Mutating a minibinder against FliT

The target is the flagellar protein FliT from Craterilacuibacter.

Target sequence: MPASDALLRWQAFSALAEAAREAAEREDWALAISLGEQLAALQQDLPAVDTLKLDDAQHATLRLTLLAIQANIEQSRALMGWERDTLSEEMHHLRTSSRVLDAYSKGA

Starting minibinder sequence: MKKKKFSSEDKEEFIEEGEDFAERVASSDLDDEDALKEWRKVLRRFEREFEEYEKDDSDISFQLLIIYAKLLGLFQKIDMSDFRKARKLAKDA

Co-folded model of the target and the binder:
Amino acid sequence: MPASDALLRWQAFSALAEAAREAAEREDWALAISLGEQLAALQQDLPAVDTLKLDDAQHATLRLTLLAIQANIEQSRALMGWERDTLSEEMHHLRTSSRVLDAYSKGA
Amino acid sequence: MKKKKFSSEDKEEFIEEGEDFAERVASSDLDDEDALKEWRKVLRRFEREFEEYEKDDSDISFQLLIIYAKLLGLFQKIDMSDFRKARKLAKDA
Repeated sequence: MPASDALLRWQAFSALAEAAREAAEREDWALAISLGEQLAALQQDLPAVDTLKLDDAQHATLRLTLLAIQANIEQSRALMGWERDTLSEEMHHLRTSSRVLDAYSKGA
Repeated sequence: MKKKKFSSEDKEEFIEEGEDFAERVASSDLDDEDALKEWRKVLRRFEREFEEYEKDDSDISFQLLIIYAKLLGLFQKIDMSDFRKARKLAKDA
């Protein structure tokens, strides 16, 4: 596979990672999950990159592409973690409210 | 063993370890909870050591960056599965 074609595939992966991070920042979780599934599917087909065949501009592009993937996925994982914690707190409050209501009803 | 100036041999060792780890995660059955616990520990160790090699920027290779990007993608898939379950439970509550 030509090095330029491999780079394009990594750039497509990077674009999906950015889109998933942007969806998570908007709290569009259905879209974020769908894009994450597309990321996982695309990842299985990511090619090896023969960096010996890259010119200086392609090297710079690859470095920026990989760093962008890193930053966007790290942020997406952090945003999902925060939302999961928020959901856990909401579920805890619902159970507490239900137990209080049940206790009040039994007291009657 | 890794806390001094990075040599060419040390970088080659780290690259090989990272490649082995990524291959094991990609080819493994992710239903094994004990294996997942171990892999999360190894990922955290790898993240810490990658940060150390990044400080010595002239010696970090594109291969390490590629390995890290692949590992992040694999662990995002795992995190996504857990997140989907949490959303379903909250929706049902």

All structures and binding effects described here are computed predictions, not measurements.

The first candidate carries F75E. Relative to the starting design, which serves as the baseline, it is predicted to be a poorer binder. Phe75, in the binder's third helix, only grazes target Arg77, whereas the glutamate rests against that arginine and forms a salt bridge. Binder Leu72 meanwhile loses contact with target Glu74. The contacts do not clearly explain the decline, but they show that an added charge pair need not help. Phe75 stays.

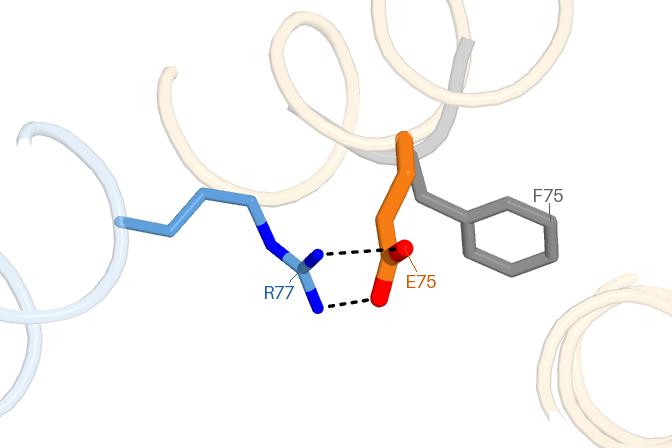
F75E beside target Arg77, with the old side chain in gray, the new one in orange and the target residue in blue. Throughout, dashed lines are the polar contacts of just the one model drawn; a bond that most other predictions lack is treated as absent in the text.

K70F, also in the third helix, greatly weakens predicted binding. Binder Lys70 lies against target Trp10 and makes a hydrogen bond, involving backbone, with target Gln43. With phenylalanine, the binder cannot be placed reliably. A rigid ring with no hydrogen-bond donor is plausibly a poor substitute for a flexible chain with a polar tip. Lys70 is kept.

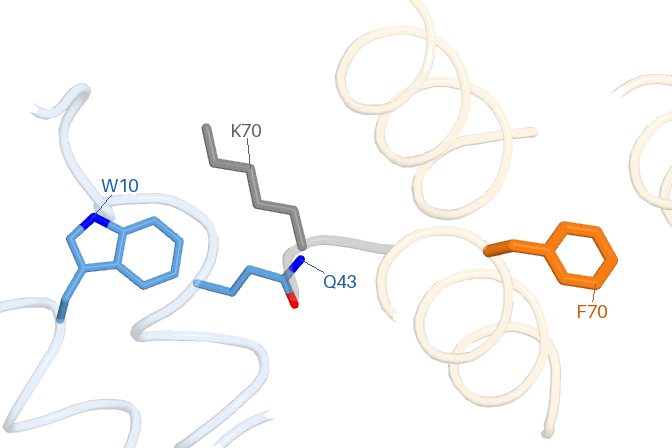
K70F laid onto the baseline pose, with target Trp10 and Gln43.

The expected effect of K70G with L72Y on affinity is strongly detrimental. Glycine removes the side chain that meets target Trp10, while tyrosine enlarges a residue already fitted against target Gln70, Ile73 and Glu74. No dependable pose emerges. Lost packing, crowding or glycine's weak preference for helices could each contribute, and the pair is dropped.

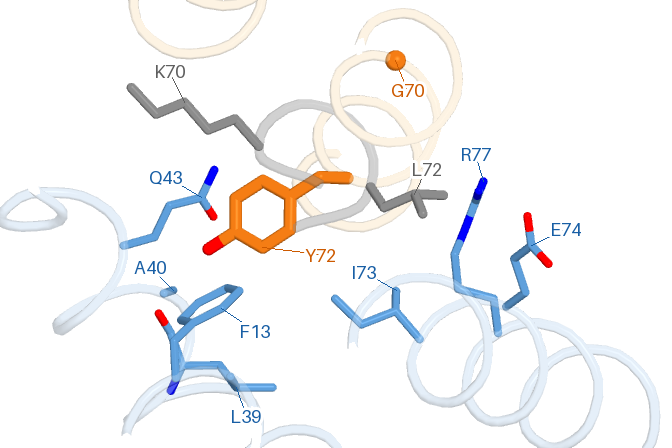
K70G and L72Y laid onto the baseline pose, near target residues including Gln43, Ile73 and Glu74.

In silico, F62W with F83W should lower affinity sharply. These phenylalanines sit toward opposite ends of the binder's third helix. Phe62 contacts target Thr51, His59, Leu62 and Arg63, and Phe83 contacts target Trp29, Ile33, Met80, Glu83 and Arg84. The candidate's placement is uncertain, suggesting that at least one site cannot take the larger ring. Neither mutation is kept.

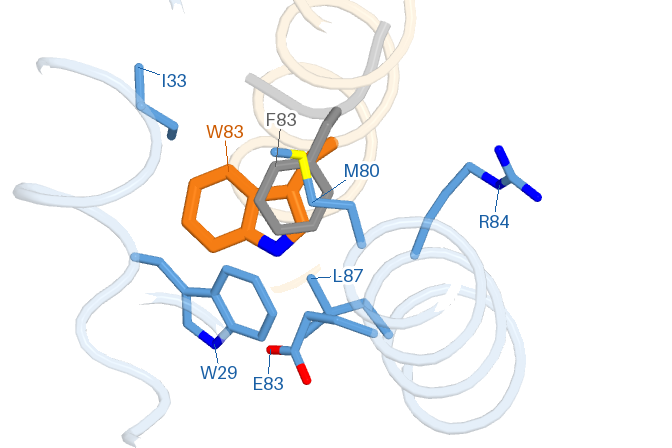
F83W among target Trp29, Ile33, Met80, Glu83, Arg84 and Leu87.

Relative to the baseline, I60A gives a binder predicted to be about equivalent. Neither isoleucine nor alanine at this loop position holds a lasting contact with FliT, which fits the result. Binder Arg40 comes near the like-charged target Arg77 at no evident net cost. The baseline stands.

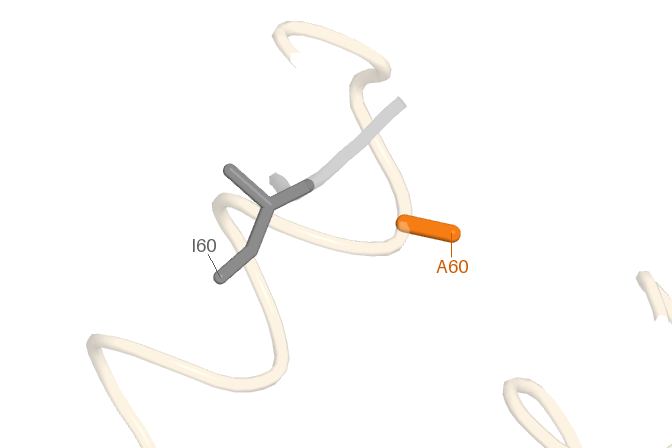
I60A, with the old binder laid onto the new pose and no target residue near enough to draw.

I60D, at the same loop position, leaves predicted binding essentially as is. Aspartate also finds no steady partner. Binder Leu72 loses its packing against target Glu74, as does binder Gln76 against target Arg77, so these particular contacts appear dispensable. Ile60 stays.

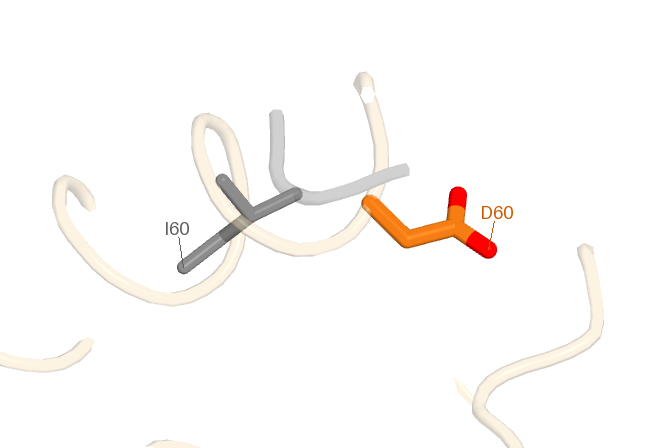
I60D, with the old binder overlaid on the new pose and no target residue within drawing range.

The computed effect of G73Y on affinity is severely detrimental. Gly73, midway along the binder's third helix, lightly touches target Gln43 and Ile73. The tyrosine variant has no trustworthy pose. A likely reading is that the helix passes too close to FliT here to admit an aromatic ring, and the mutation is discarded.

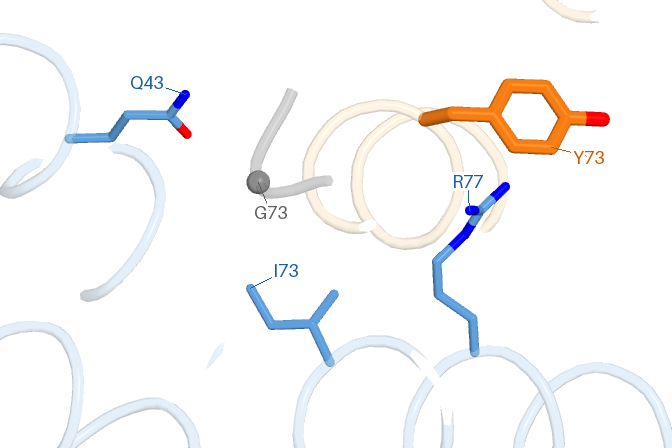
G73Y laid onto the baseline pose, with target Gln43, Ile73 and Arg77.

In silico, G73A with L89H should raise affinity substantially. Binder Ala73 now reaches target Leu39, while His89, like the leucine before it, only brushes target Met91. Packing also appears between binder Lys70 and target Gln43, binder Met80 and target Gly36, and binder Arg87 and target Leu87. A methyl group may fill a small hydrophobic gap and steady the helix, although neither mutation is tested alone. This candidate becomes the baseline.

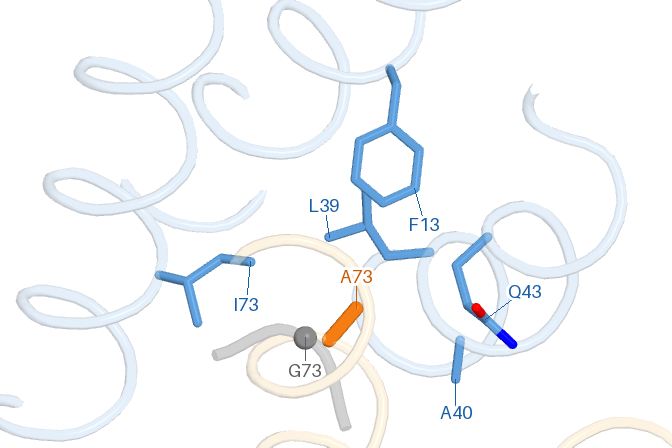
G73A among target Phe13, Leu39, Ala40, Gln43 and Ile73.

Against the new baseline, E54M with Y68F makes a poorer predicted binder. Glu54, in the binder's second helix, has a backbone hydrogen bond with target Arg63 and lies against target Leu67; methionine keeps only a faint touch on Leu67. Binder Phe68 still meets target Gln70 but lacks the hydroxyl to bond with target Glu74. Binder Arg87 also slips off target Leu87. These losses may add up, with no single cause established, and the pair is dropped.

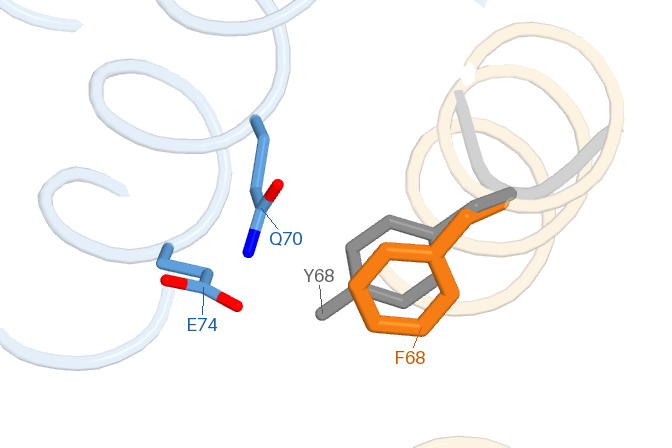
Y68F beside target Gln70 and Glu74.

K55D with R87K, in the second and third helices, weakens modelled binding. Binder Lys55 skims target Arg63, and aspartate forms no steady contact despite its complementary charge. Binder Arg87 spans target Trp29 and Leu87, whereas lysine retains only Leu87. Arginine's flat guanidinium group may suit the tryptophan ring better, though the two mutations are not separated. Neither is kept.

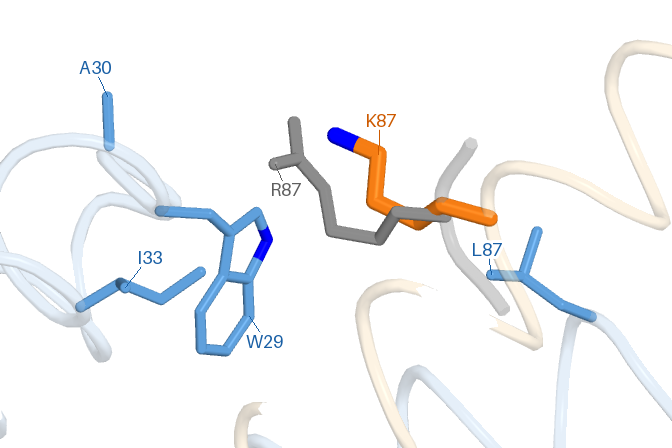
R87K near target Trp29, Ala30, Ile33 and Leu87.

The expected effect of A26K with L65F on affinity is detrimental. Position 26, in the binder's first helix, meets target Gln44 with either side chain. In the third helix, Phe65 keeps leucine's contact with target Leu66 and adds target Leu67. The contacts do not account for the decline, and the baseline is unchanged.

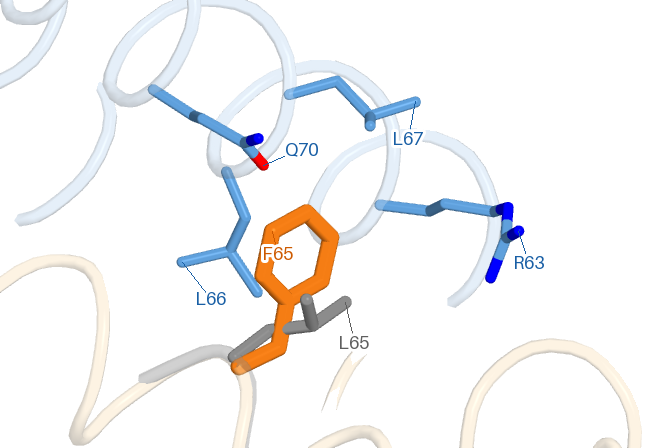
L65F beside target Arg63, Leu66, Leu67 and Gln70.

In silico, L74I should raise affinity. Both side chains at this third-helix position rest against target Gln43, so no new partner explains the gain. Isoleucine branches closer to the backbone and may simply fit this surface better. The mutation joins the baseline.

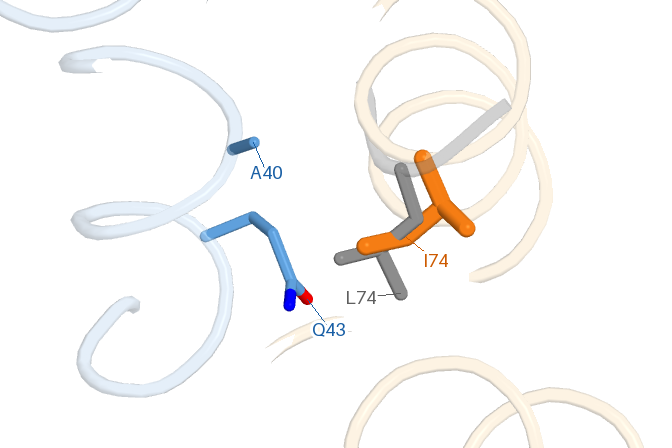
L74I beside target Ala40 and Gln43.

Relative to that baseline, Q76L with K77S is predicted to make a much poorer binder. Binder Leu76 keeps glutamine's contacts with target Ile73 and Arg77, but the short Ser77 scarcely reaches target Gly36 and Ala40, where lysine lay against Ala40. Binder Phe62 loses target Thr51 and Leu62. Gains elsewhere, including a salt bridge from binder Glu47 to target Arg77, do not compensate. Lost polarity at 76 or lost reach at 77 could be responsible, and both mutations are dropped.

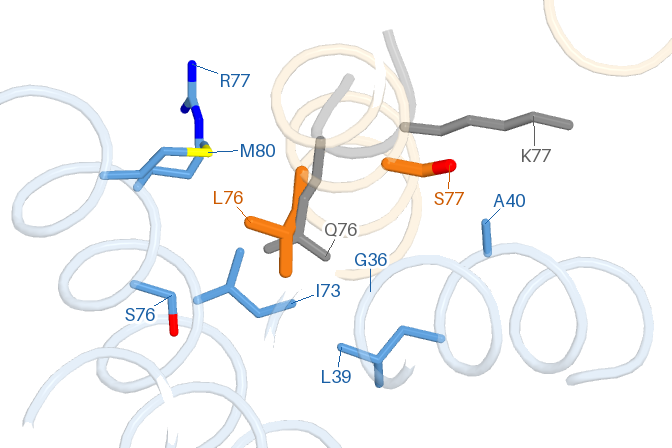
Q76L and K77S near target residues including Gly36, Ala40, Ile73 and Arg77.

F62L with F75G, both in the third helix, strengthens predicted binding. Binder Leu62 keeps target His59 and Arg63 but gives up target Thr51 and Leu62. Binder Phe75 leans on target Arg77 in this baseline, and glycine hardly touches it. Elsewhere, binder Glu47 gains a salt bridge to that arginine, binder Leu65 meets target Arg63, and binder Tyr68 hydrogen-bonds to target Glu74. Removing bulk may let the binder settle more closely, though neither mutation can be credited alone. Both enter the baseline.

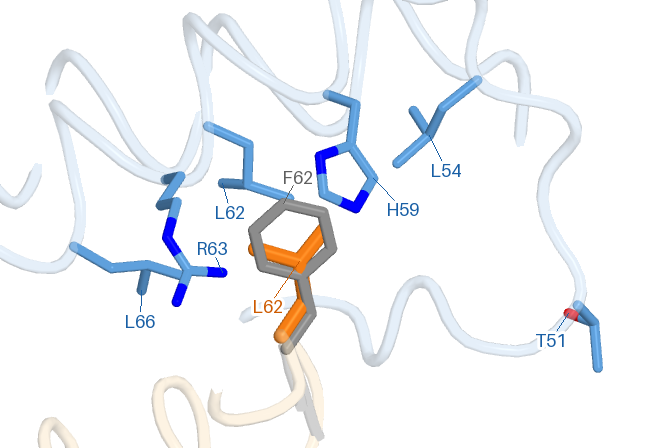
F62L among target Thr51, Leu54, His59, Leu62, Arg63 and Leu66.

Essentially no effect on affinity is expected from E47D with I66V. The shorter Asp47, in the binder's second helix, loses the salt bridge to target Arg77. Binder Val66 preserves isoleucine's hydrophobic contacts with target Trp10, Val49 and Leu66. Binder Tyr68 loses its hydrogen bond to target Glu74, and binder Ala73 its packing against target Gln43. None of the lost contacts seems essential here. The baseline stands.

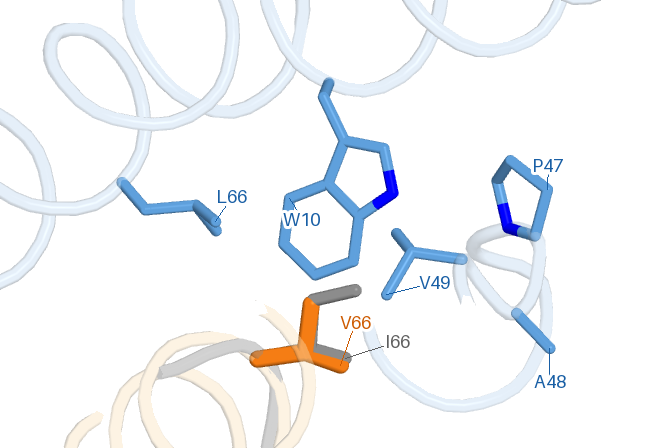
I66V near target Trp10, Pro47, Ala48, Val49 and Leu66.

In silico, E54K with A90L should not appreciably alter affinity. Binder Lys54 loses glutamate's light touch on target Gln70. Near the end of the binder's third helix, Leu90 sits against target Leu87 and Met91, which alanine hardly reaches. However, binder Ala73 and Ile74 come off target Gln43, and a hydrogen bond from binder Tyr68 to target Glu74 gives way to a backbone one between binder Leu65 and target Gln70. Gains and losses may cancel, and the pair is not adopted.

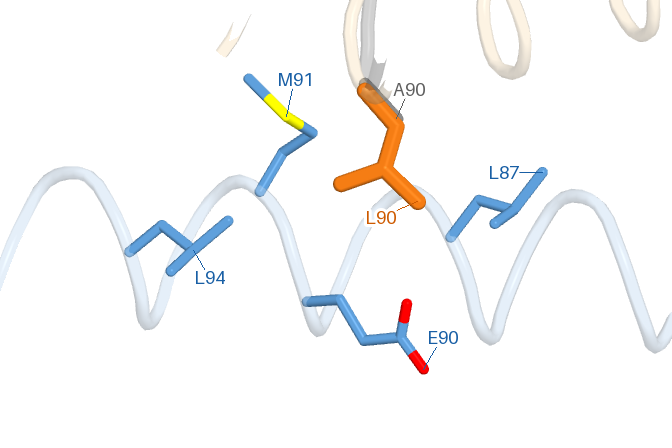
A90L beside target Leu87, Glu90, Met91 and Leu94.

Compared with the baseline, M80R with A86D makes a poorer predicted binder. Binder Met80 covers target Ile33, Gly36, Glu37 and Met80. Arginine adds a salt bridge to Glu37 but abandons target Gly36 and Met80. Binder Asp86 pairs with target Arg84, which alanine only grazed, while binder Lys70 loses its hydrogen bond to the backbone of target Gln43. The new charge pairs may not repay these losses, and neither mutation is kept.

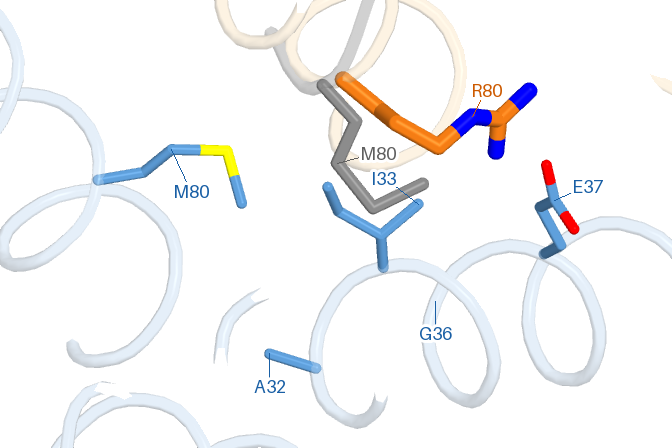
M80R among target Ala32, Ile33, Gly36, Glu37 and Met80.

The best design overall carries F62L, G73A, L74I, F75G and L89H. It is predicted to bind far better than the starting design, and its interface is modelled with confidence.

Final sequence: MKKKKFSSEDKEEFIEEGEDFAERVASSDLDDEDALKEWRKVLRRFEREFEEYEKDDSDISLQLLIIYAKLLAIGQKIDMSDFRKARKHAKDA

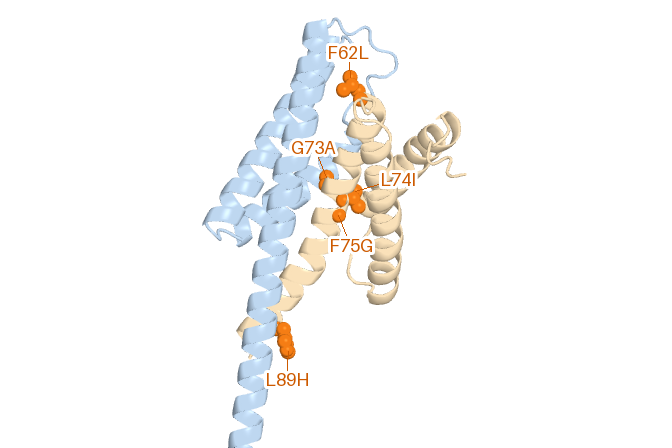
The final complex, with FliT in pale blue, the binder in pale orange and side chains that differ from the start as orange spheres.

The predictions favor a binder that lays its third helix along FliT with side chains of closely matched size. Binder Leu62, Leu65 and Ile66 supply aliphatic packing in the region of target Trp10, His59, Arg63 and Leu66. In the middle, the preference is for leucine at binder position 72, a small alanine at 73 against target Leu39, and isoleucine at 74 against target Ala40 and Gln43. Position 75 needs no large side chain, at least alongside binder Leu62. Farther along, binder Met80 and Phe83 cover the hydrophobic patch around target Trp29, Ile33 and Met80.

The favored designs also keep long polar side chains: binder Lys70 bonding to the backbone of target Gln43 and Leu46, binder Gln76 against target Ile73 and Arg77, binder Lys77 against target Ala40, and binder Arg87 against target Trp29. Of these, only Lys70 is tested alone.

The predictions disfavor aromatic rings at binder positions 70 and 73 and glutamate at 75. Larger rings at 62, 65, 72 and 83 are also suspect, though only from paired mutations. Overall, they favor a close fit over added bulk or extra salt bridges.